User: The target is the EspA/EspE-like domain-containing protein of a Mycobacterium species, an ESX-1 secretion-associated protein: MRPGLPTRSQLRMASFTHLGHAAQWWERLGATAESVFGELASAVPAPGGIDWQGAAGTAAAEHAATDLVAVRTRASAWSQAAMIARLGQDRLIAGTALALEAISDAERDGFAVGEDYSVTDARPASSREQQIERMARAQAHAGYIRHRVGALVAADTELSAQLKTATAGFGQLSFAGSGTDVQPVDNQIPPDASSGVIVCEPYTAGGGFMCWEWFMDARRNRSWWSPRDLSVTP

The starting design is an 85-residue minibinder: MSRSADAEAVKQLIEIVKKRFEKIDDDDDDADEVYEMVLEALTEWLKEVLSDDPEELEELLKLIDDWREERAEYRARKKEEEEEE

In silico complex, binder last:
């Protein structure tokens, strides 16, 4: 369950570059790992140009082949995560643009749009009939804005779930003979951790919003929610 | 004999890895991750390949550890140079 909607200001400042960076990192990691382990596997029969025969050479070749298969499997998973991140980035960028366009449409129609997407008429009414008509337009604008913002939040929630599933095993790669299958403990937010989508819900007791920022550390293959105070006065 | 040839073959594989990382050596963290994957894999290979020669095994494992330290120092120096610029 995600918290409520981001504020209008949060939409304007939203950035998804961290998803592109994660995708690049996974793509390069996979390509580099396959290349290095492929080269090792090719070299094992004759390291330095000298045939390596006997039981030791056979064992090394078996290790190299096994490890290359493991690396290729992980590289495929990294590539899938990268694709999910890139497609999700595009979807969130487009959804943000649509939400901002809906707000702009309301403003061009003479309405004011608040941080909570409330829509109020900025023009004095010239008649009671116009007042009723403008109230209906305000409601229509508010409904559409909230629809676009809600769709954006839903897309973000879906992307977060997809990335969580796609990266679930990333911290567990080990090679044959290793006695360790322990994921690193997450002690701190790394300096290069990407700030993610910010999701907010209304305070029920006094107005305002409670906000969370999603973080993703592609290098540690982890994601989490962290509280963030985004109540900033103009 | 076979023992000396096995140790030489492993040393050649280590040199191949070193040269490969020189070609892809940049500041990006994916190289560091793959670097550790390779050192871990070679460590496990050595434990089986040289299981009958614990003295040679320890010597080559120390070589891998020395290389890991050497890379850590290289990365630290490179980071300082980037921060000064």
């Amino acid at each position: 369950m995600r918290p409520g909607l981001p504020t209008r200001s949060q939409l304007r400042m939203a950035s998804f570059t961290h998803l592109g960076h994660a995708a690049q990192w996974w793509e390069r990691l996979g390509a580099t790992a396959e290349s290095v382990f492929g080269e090792l596997a090719s070299a094992v029969p004759a390291p330095g140009g000298i045939d390596w025969q006997g039981a030791a050479g056979t064992a090394a070749a078996e290790h190299a082949a096994t490890d290359l298969v493991a690396v290729r499997t992980r590289a495929s998973a990294w590539s899938q995560a990268a694709m999910i991140a890139r497609l999700g980035q595009d979807r969130l960028i487009a959804g943000t643009a649509l939400a901002l366009e809906a707000i702009s449409d309301a403003e061009r129609d003479g309405f004011a749009v608040g941080e909570d997407y409330s829509v109020t008429d900025a023009r004095p009414a010239s008649s009671r009939e116009q007042q009723i008509e403008r109230m209906a337009r305000a409601q229509a604008h508010a409904g559409y804005i909230r629809h676009r913002v809600g769709a954006l939040v839903a897309a973000d929630t879906e992307l977060s779930a997809q990335l969580k599933t796609a990266t679930a095993g990333f911290g567990q790669l080990s090679f044959a003979g290793s006695g360790t299958d322990v994921q690193p403990v997450d002690n701190q937010i790394p300096p290069d951790a990407s700030s993610g989508v910010i999701v907010c819900e209304p305070y029920t007791a006094g107005g305002g919003f409670m906000c969370w920022e999603w973080f993703m550390d592609a290098r540690r293959n982890r994601s989490w929610w962290s509280p963030r105070d985004l109540s900033v006065t103009p | 004999m076979s023992r000396s040839a096995d140790a030489e073959a492993v040393k050649q594989l280590i040199e191949i890895v070193k040269k490969r990382f020189e070609k892809i050596d940049d500041d990006d963290d994916d190289a560091d991750e793959v670097y550790e994957m390779v050192l871990e894999a070679l460590t496990e290979w050595l434990k089986e390949v040289l299981s009958d020669d614990p003295e040679e095994l320890e010597e080559l494992l120390k070589l891998i550890d020395d290389w890991r330290e050497e890379r850590a120092e290289y990365r630290a120096r490179k980071k300082e140079e980037e921060e000064e610029e």

How does it sit?

Model: All structures and outcomes here are computed predictions, unconfirmed by experiment. Two binder helices lie across a largely helical, nonpolar target surface. On the first, Leu13 nestles among target Leu40, Ala43, Val44, Pro47 and Trp52. On the second, Met37 meets target Phe37, Trp78, Leu173 and Phe175, while Trp45 reaches target His63 and Ala64. The acidic loop between them faces target Trp25, Arg28 and Leu29.

User: The binder's second helix takes valine 34 to alanine and glutamate 48 to serine. Val34 touches target Thr32, Ala33 and Val36; Glu48 hydrogen-bonds to target His63. Is binding lost?

Model: No, it's predicted to be preserved. Ala34 gives up target Val36, which binder Arg20 now reaches, and Ser48 keeps the hydrogen bond. Smaller side chains seem tolerable. The starting design remains the incumbent, the best so far.

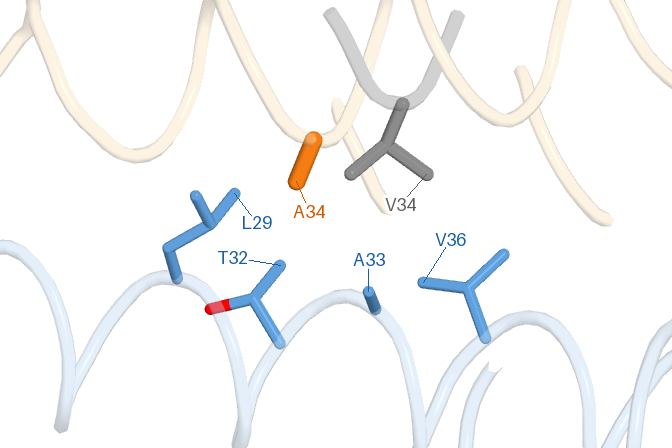
Valine 34 to alanine beside target Thr32, Ala33 and Val36, with the old side chain gray, the new orange and the target blue. Throughout, dashed lines are the polar contacts of just the one model drawn; some don't hold up in repeat predictions, and the text doesn't count them.

User: If we instead change valine 34 to leucine, against that same patch, does the binder hold on any differently?

Model: Yes, it's predicted to lose hold. Leu34 trades target Val36 for Leu29, while binder Asp30 loses target Arg28 and Leu29. Alanine also loses Val36, so the likelier problem is bulk disturbing the neighbors.

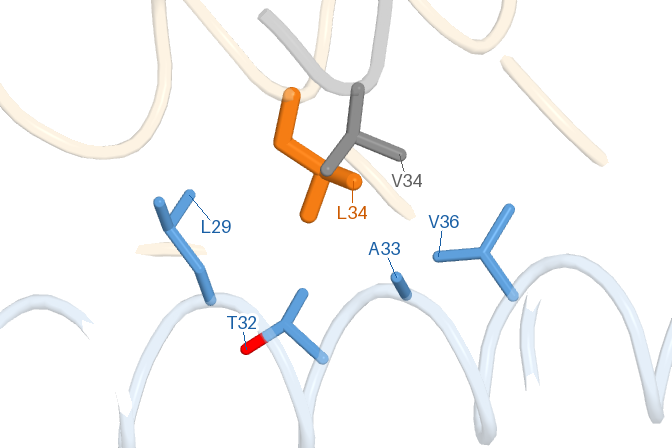
Valine 34 to leucine beside target Leu29, Thr32, Ala33 and Val36.

User: Binder Asp30, in the loop, rests against target Trp25, Arg28 and Leu29. Pick the word for binding with aspartate 30 to isoleucine: stronger or weaker?

Model: Stronger, in the prediction. Ile30 keeps those partners and adds target Thr32, although binder Asp28 loses its salt bridge to target Arg28. A hydrocarbon side chain probably suits the tryptophan and leucine better than a carboxylate does. This mutant becomes the incumbent.

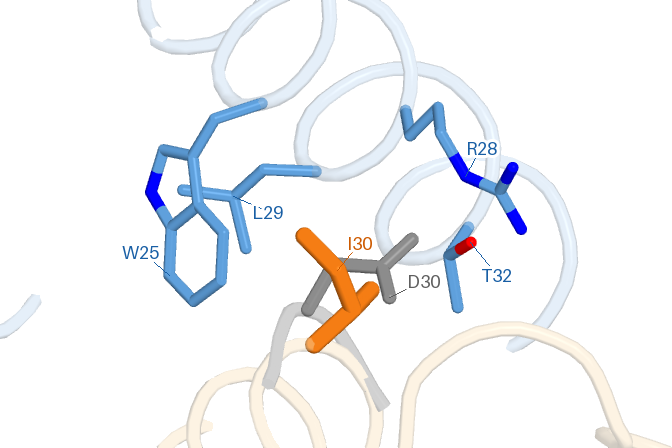
Aspartate 30 to isoleucine beside target Trp25, Arg28, Leu29 and Thr32.

User: How does binding shift, if at all, with isoleucine 16 to alanine and glutamate 33 to aspartate? First-helix Ile16 touches target Glu39 and Ala43; second-helix Glu33 touches target Trp25 and Leu29.

Model: Predicted binding doesn't shift appreciably. Ala16 has no lasting contact, and Asp33 only grazes the target. The original contacts seem dispensable in this setting, and the incumbent stays.

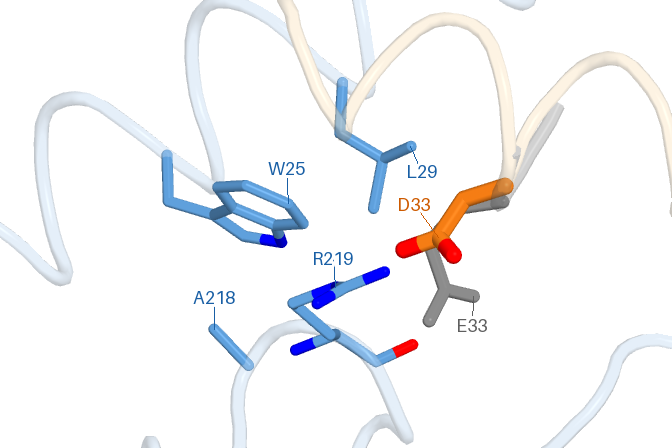
Glutamate 33 to aspartate near target Trp25, Leu29, Ala218 and Arg219.

User: Met1, at the binder's tip, just brushes target Gln53 and Gly54. Is binding lost with methionine 1 to glutamate?

Model: No, modelled binding is preserved. Glu1 finds no regular partner, suggesting that this end contributes little. The edit isn't kept.

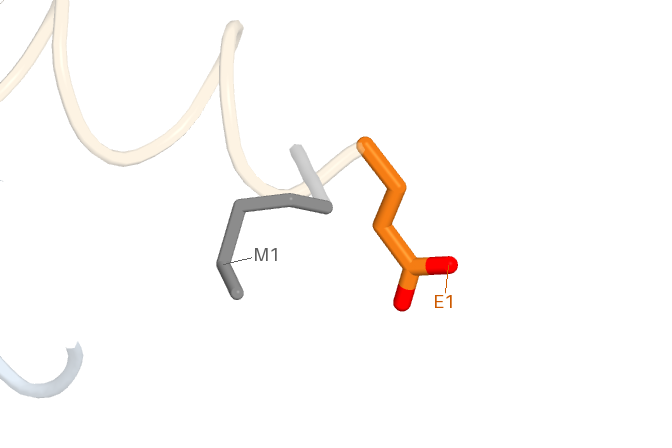
Methionine 1 to glutamate, with the old binder laid onto the new pose and no target residue close enough to draw.

User: The first helix takes leucine 13 to aspartate and aspartate 26 to asparagine. Binder Leu13 occupies its nonpolar patch, and Asp26 forms a salt bridge with target Arg28. Does the binder hold on differently?

Model: Yes, its predicted hold is far weaker. Asp13 retains only target Val44 and Pro47. Asn26 loses the salt bridge, though binder Asp28 picks one up. Burying a charge at position 13 is the likelier cost, but neither edit appears alone.

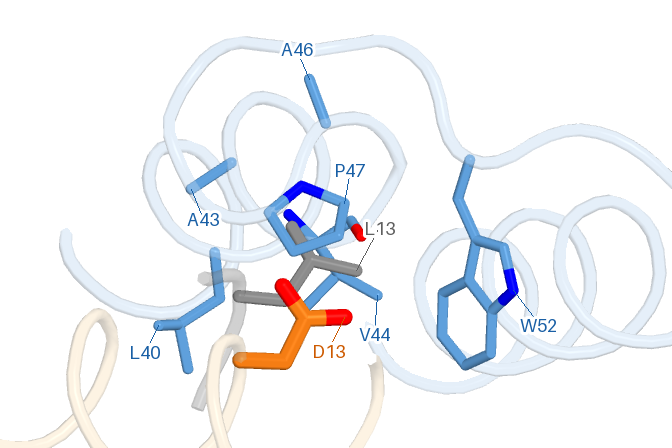
Leucine 13 to aspartate among target Leu40, Ala43, Val44, Pro47 and Trp52.

User: On that helix, Gln12 touches target Pro47 and Gly48, while Arg20 hydrogen-bonds to target Ser35 and pairs with Glu39's charge. With glutamine 12 to arginine and arginine 20 to serine, is binding stronger or weaker?

Model: Neither; it's computed as about equal. Arg12 hydrogen-bonds to the backbone of target Pro47 and reaches Ile50. Ser20 hydrogen-bonds to target Glu39, and binder Lys23 takes over the salt bridge, which may compensate. The incumbent stands.

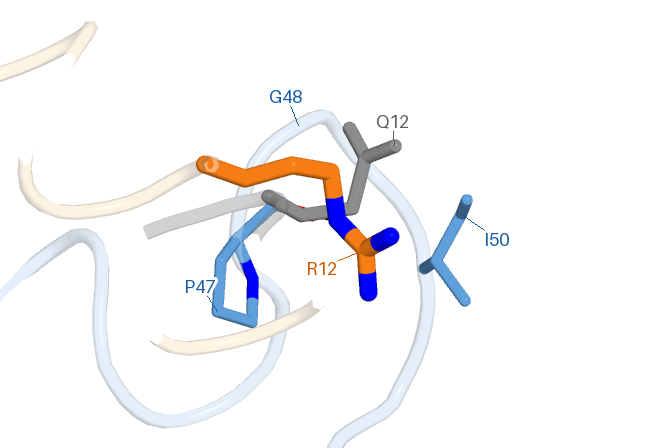
Glutamine 12 to arginine beside target Pro47, Gly48 and Ile50.

User: Second-helix Glu40 leans on target Phe175. Can you tell me how binding shifts with glutamate 40 to aspartate?

Model: It doesn't, as modelled. The shorter Asp40 falls out of regular contact, so that touch probably matters little. The edit is left behind.

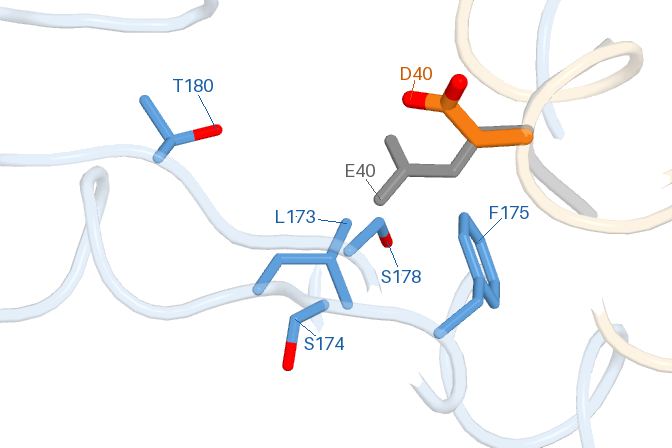
Glutamate 40 to aspartate near target Leu173, Phe175 and Ser178.

User: Is binding lost with leucine 13 to tyrosine and lysine 79 to glutamate? Binder Leu13 touches target Leu40, Ala43, Val44, Pro47 and Trp52; Lys79, on the binder's third helix, has no stable target contact.

Model: No, a gain is predicted, making this mutant the incumbent. Tyr13 keeps just target Leu40 and Val44, but binder Ile16, Val17 and Arg20 gain target Pro47, Leu40 and Val36, respectively. The ring may reseat the helix favorably. Glu79 stays clear of the target, though its contribution can't be separated.

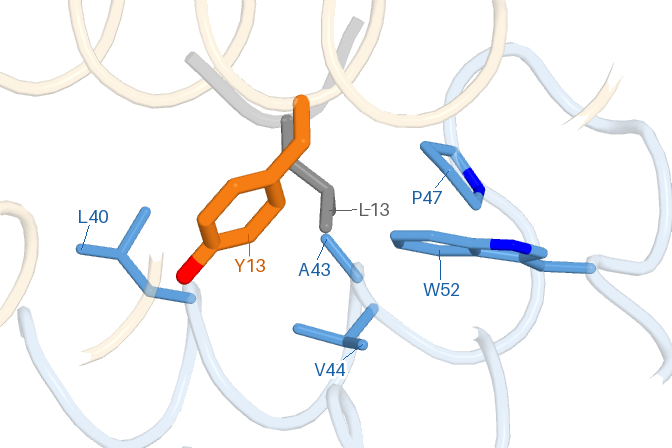
Leucine 13 to tyrosine among target Leu40, Ala43, Val44, Pro47 and Trp52.

User: Third-helix Glu58 also lies off the interface. If we swap glutamate 58 to alanine, does the binder hold on differently?

Model: Yes, it's expected to lose hold. Ala58 doesn't engage the target either, yet binder Asp29 loses its backbone hydrogen bond to target Trp25 and its salt bridge to Arg28. The contacts don't explain how the edit acts at that distance.

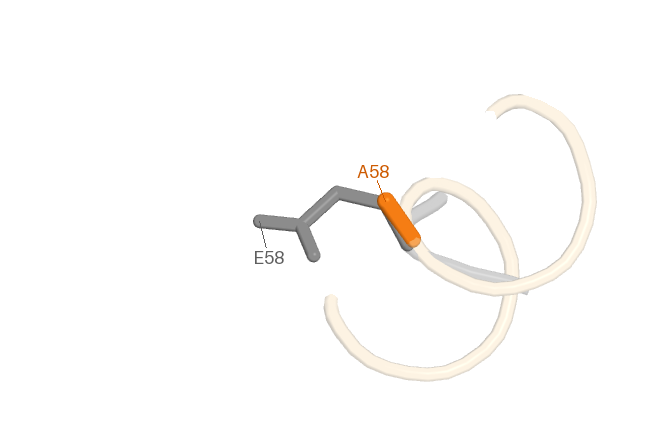
Glutamate 58 to alanine, with the old binder laid onto the new pose and no target residue close enough to draw.

User: Stronger or weaker with glutamine 12 to serine and glutamate 36 to leucine? Binder Gln12 meets target Pro47 and Gly48; second-helix Glu36 has no regular target partner.

Model: Neither; predicted binding is about equal. Ser12 retains target Pro47, and Leu36 finds nothing to touch. Position 12 seems permissive, and the incumbent remains.

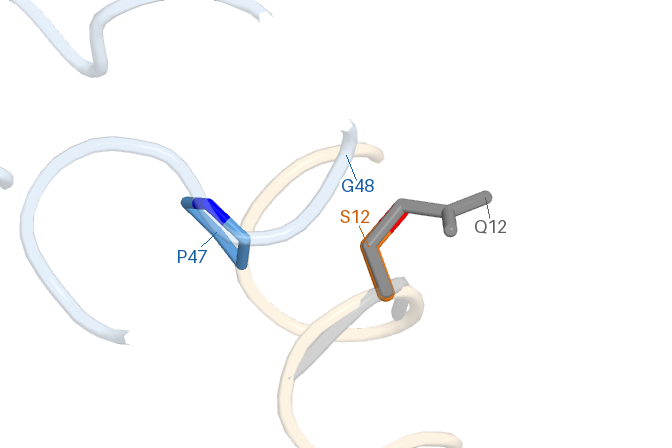
Glutamine 12 to serine beside target Pro47 and Gly48.

User: Second-helix Val38 sits against target Phe37. How does binding shift, if at all, with valine 38 to methionine?

Model: It shifts downward in the prediction. Met38 adds target Val36, but the binder's pose moves, and its Asp6 and Val10 lose target Trp52. The longer side chain probably doesn't fit the original seating.

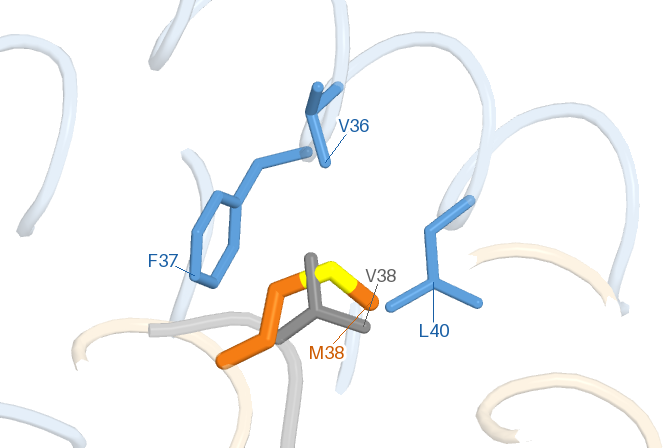
Valine 38 to methionine beside target Val36, Phe37 and Leu40.

User: Binder Ile16 now touches target Ala43 and Pro47. Is binding lost with isoleucine 16 to leucine?

Model: Yes, predicted binding declines. Leu16 keeps only target Ala43, and binder Asp29 again loses its bonds to the target. Since alanine is tolerated in an earlier paired mutant, leucine's shape may fit poorly, or the position may matter more beside Tyr13.

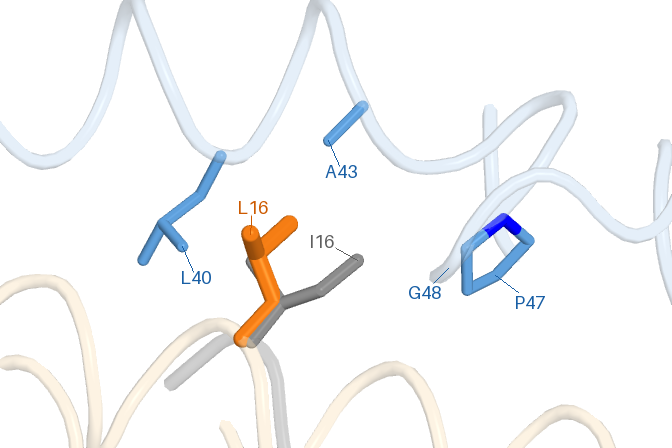
Isoleucine 16 to leucine near target Leu40, Ala43, Pro47 and Gly48.

User: First-helix Ala9 touches target Trp52, and Arg20 meets target Val36 and forms a salt bridge with Glu39. With alanine 9 to tyrosine and arginine 20 to tryptophan, does the binder hold on differently?

Model: Not really; the modelled hold is much as before. Tyr9 adds target Pro47 and a hydrogen bond to Asp51's backbone. Trp20 lies along target Val36, Glu39 and Leu40, without the salt bridge. Gains and losses may cancel, and neither edit is kept.

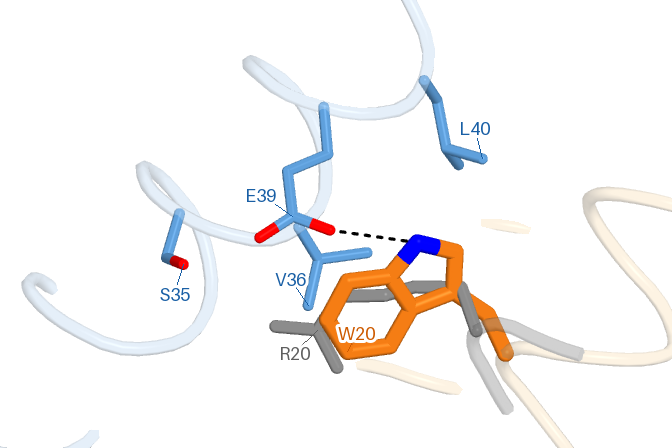
Arginine 20 to tryptophan beside target Ser35, Val36, Glu39 and Leu40.

User: Binder Met37 sits among target Ala33, Phe37, Trp78, Leu173 and Phe175; binder Glu48 hydrogen-bonds to target His63. Stronger or weaker with methionine 37 to isoleucine and glutamate 48 to tyrosine?

Model: Neither; about equal is the prediction. Ile37 retains the aromatic partners, which may be enough. Tyr48 loses the hydrogen bond but rests on target Ala59 and His63. The incumbent stays.

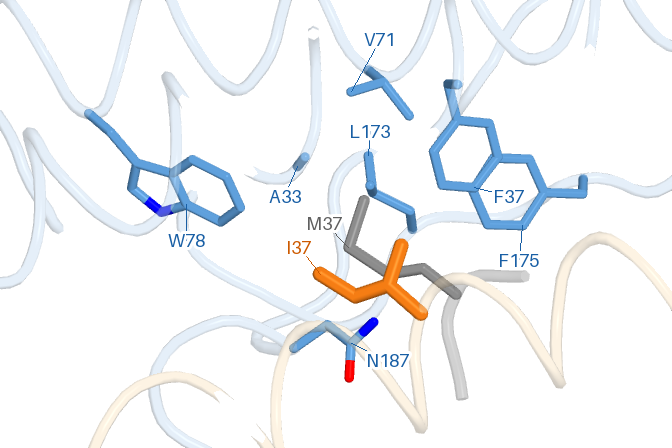
Methionine 37 to isoleucine among target Ala33, Phe37, Trp78, Leu173 and Phe175.

User: Binder Tyr13 lies against target Leu40 and Val44. How does binding shift, if at all, with tyrosine 13 to tryptophan?

Model: Predicted binding shifts sharply downward. Trp13 adds target Pro47, but binder Asp29 loses its bonds to the target, and binder Trp45 loses its hydrogen bond to the backbone of target Ala60. The larger ring may unsettle the wider interface.

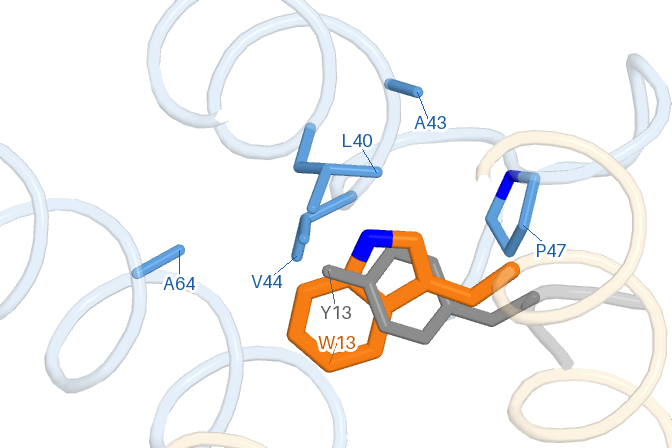
Tyrosine 13 to tryptophan among target Leu40, Ala43, Val44, Pro47 and Ala64.

User: Which design is best overall?

Model: The incumbent carrying aspartate 30 to isoleucine, leucine 13 to tyrosine and lysine 79 to glutamate. Its interface is confidently modelled, and its predicted binding is far better than the starting design's: MSRSADAEAVKQYIEIVKKRFEKIDDDDDIADEVYEMVLEALTEWLKEVLSDDPEELEELLKLIDDWREERAEYRARKEEEEEEE

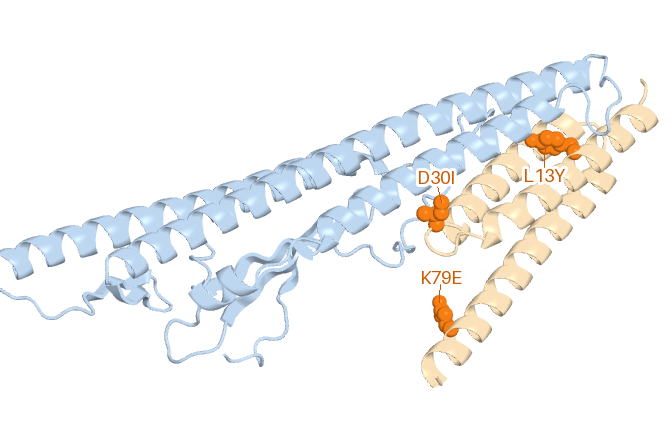
The whole final complex, with the target pale blue, the binder pale orange and side chains that differ from the start as orange spheres.

User: What does this target want from a binder?

Model: The predictions favor nonpolar side chains of fitting size. Isoleucine at binder position 30, against target Trp25 and Leu29, is the clearest gain. At position 13, facing target Leu40 and Val44, they favor tyrosine, seen only alongside Glu79. Tryptophan there is strongly disfavored, and probably aspartate too.

They also favor keeping binder positions 34 and 38 small, isoleucine over leucine at 16, and a hydrophobic residue at 37 among the target's aromatic rings. Binder Trp45 and the contacts around target Trp52 look central, though Trp45 is never varied. Binder Asp29's bonds to target Trp25 and Arg28 seem worth protecting, since several weaker mutants lose them.

Binder positions 9, 12, 20, 33, 40 and 48 tolerate the edits tried. The predictions argue against adding bulk merely for extra contacts, and against assuming that a residue off the interface, such as binder Glu58, is free to change.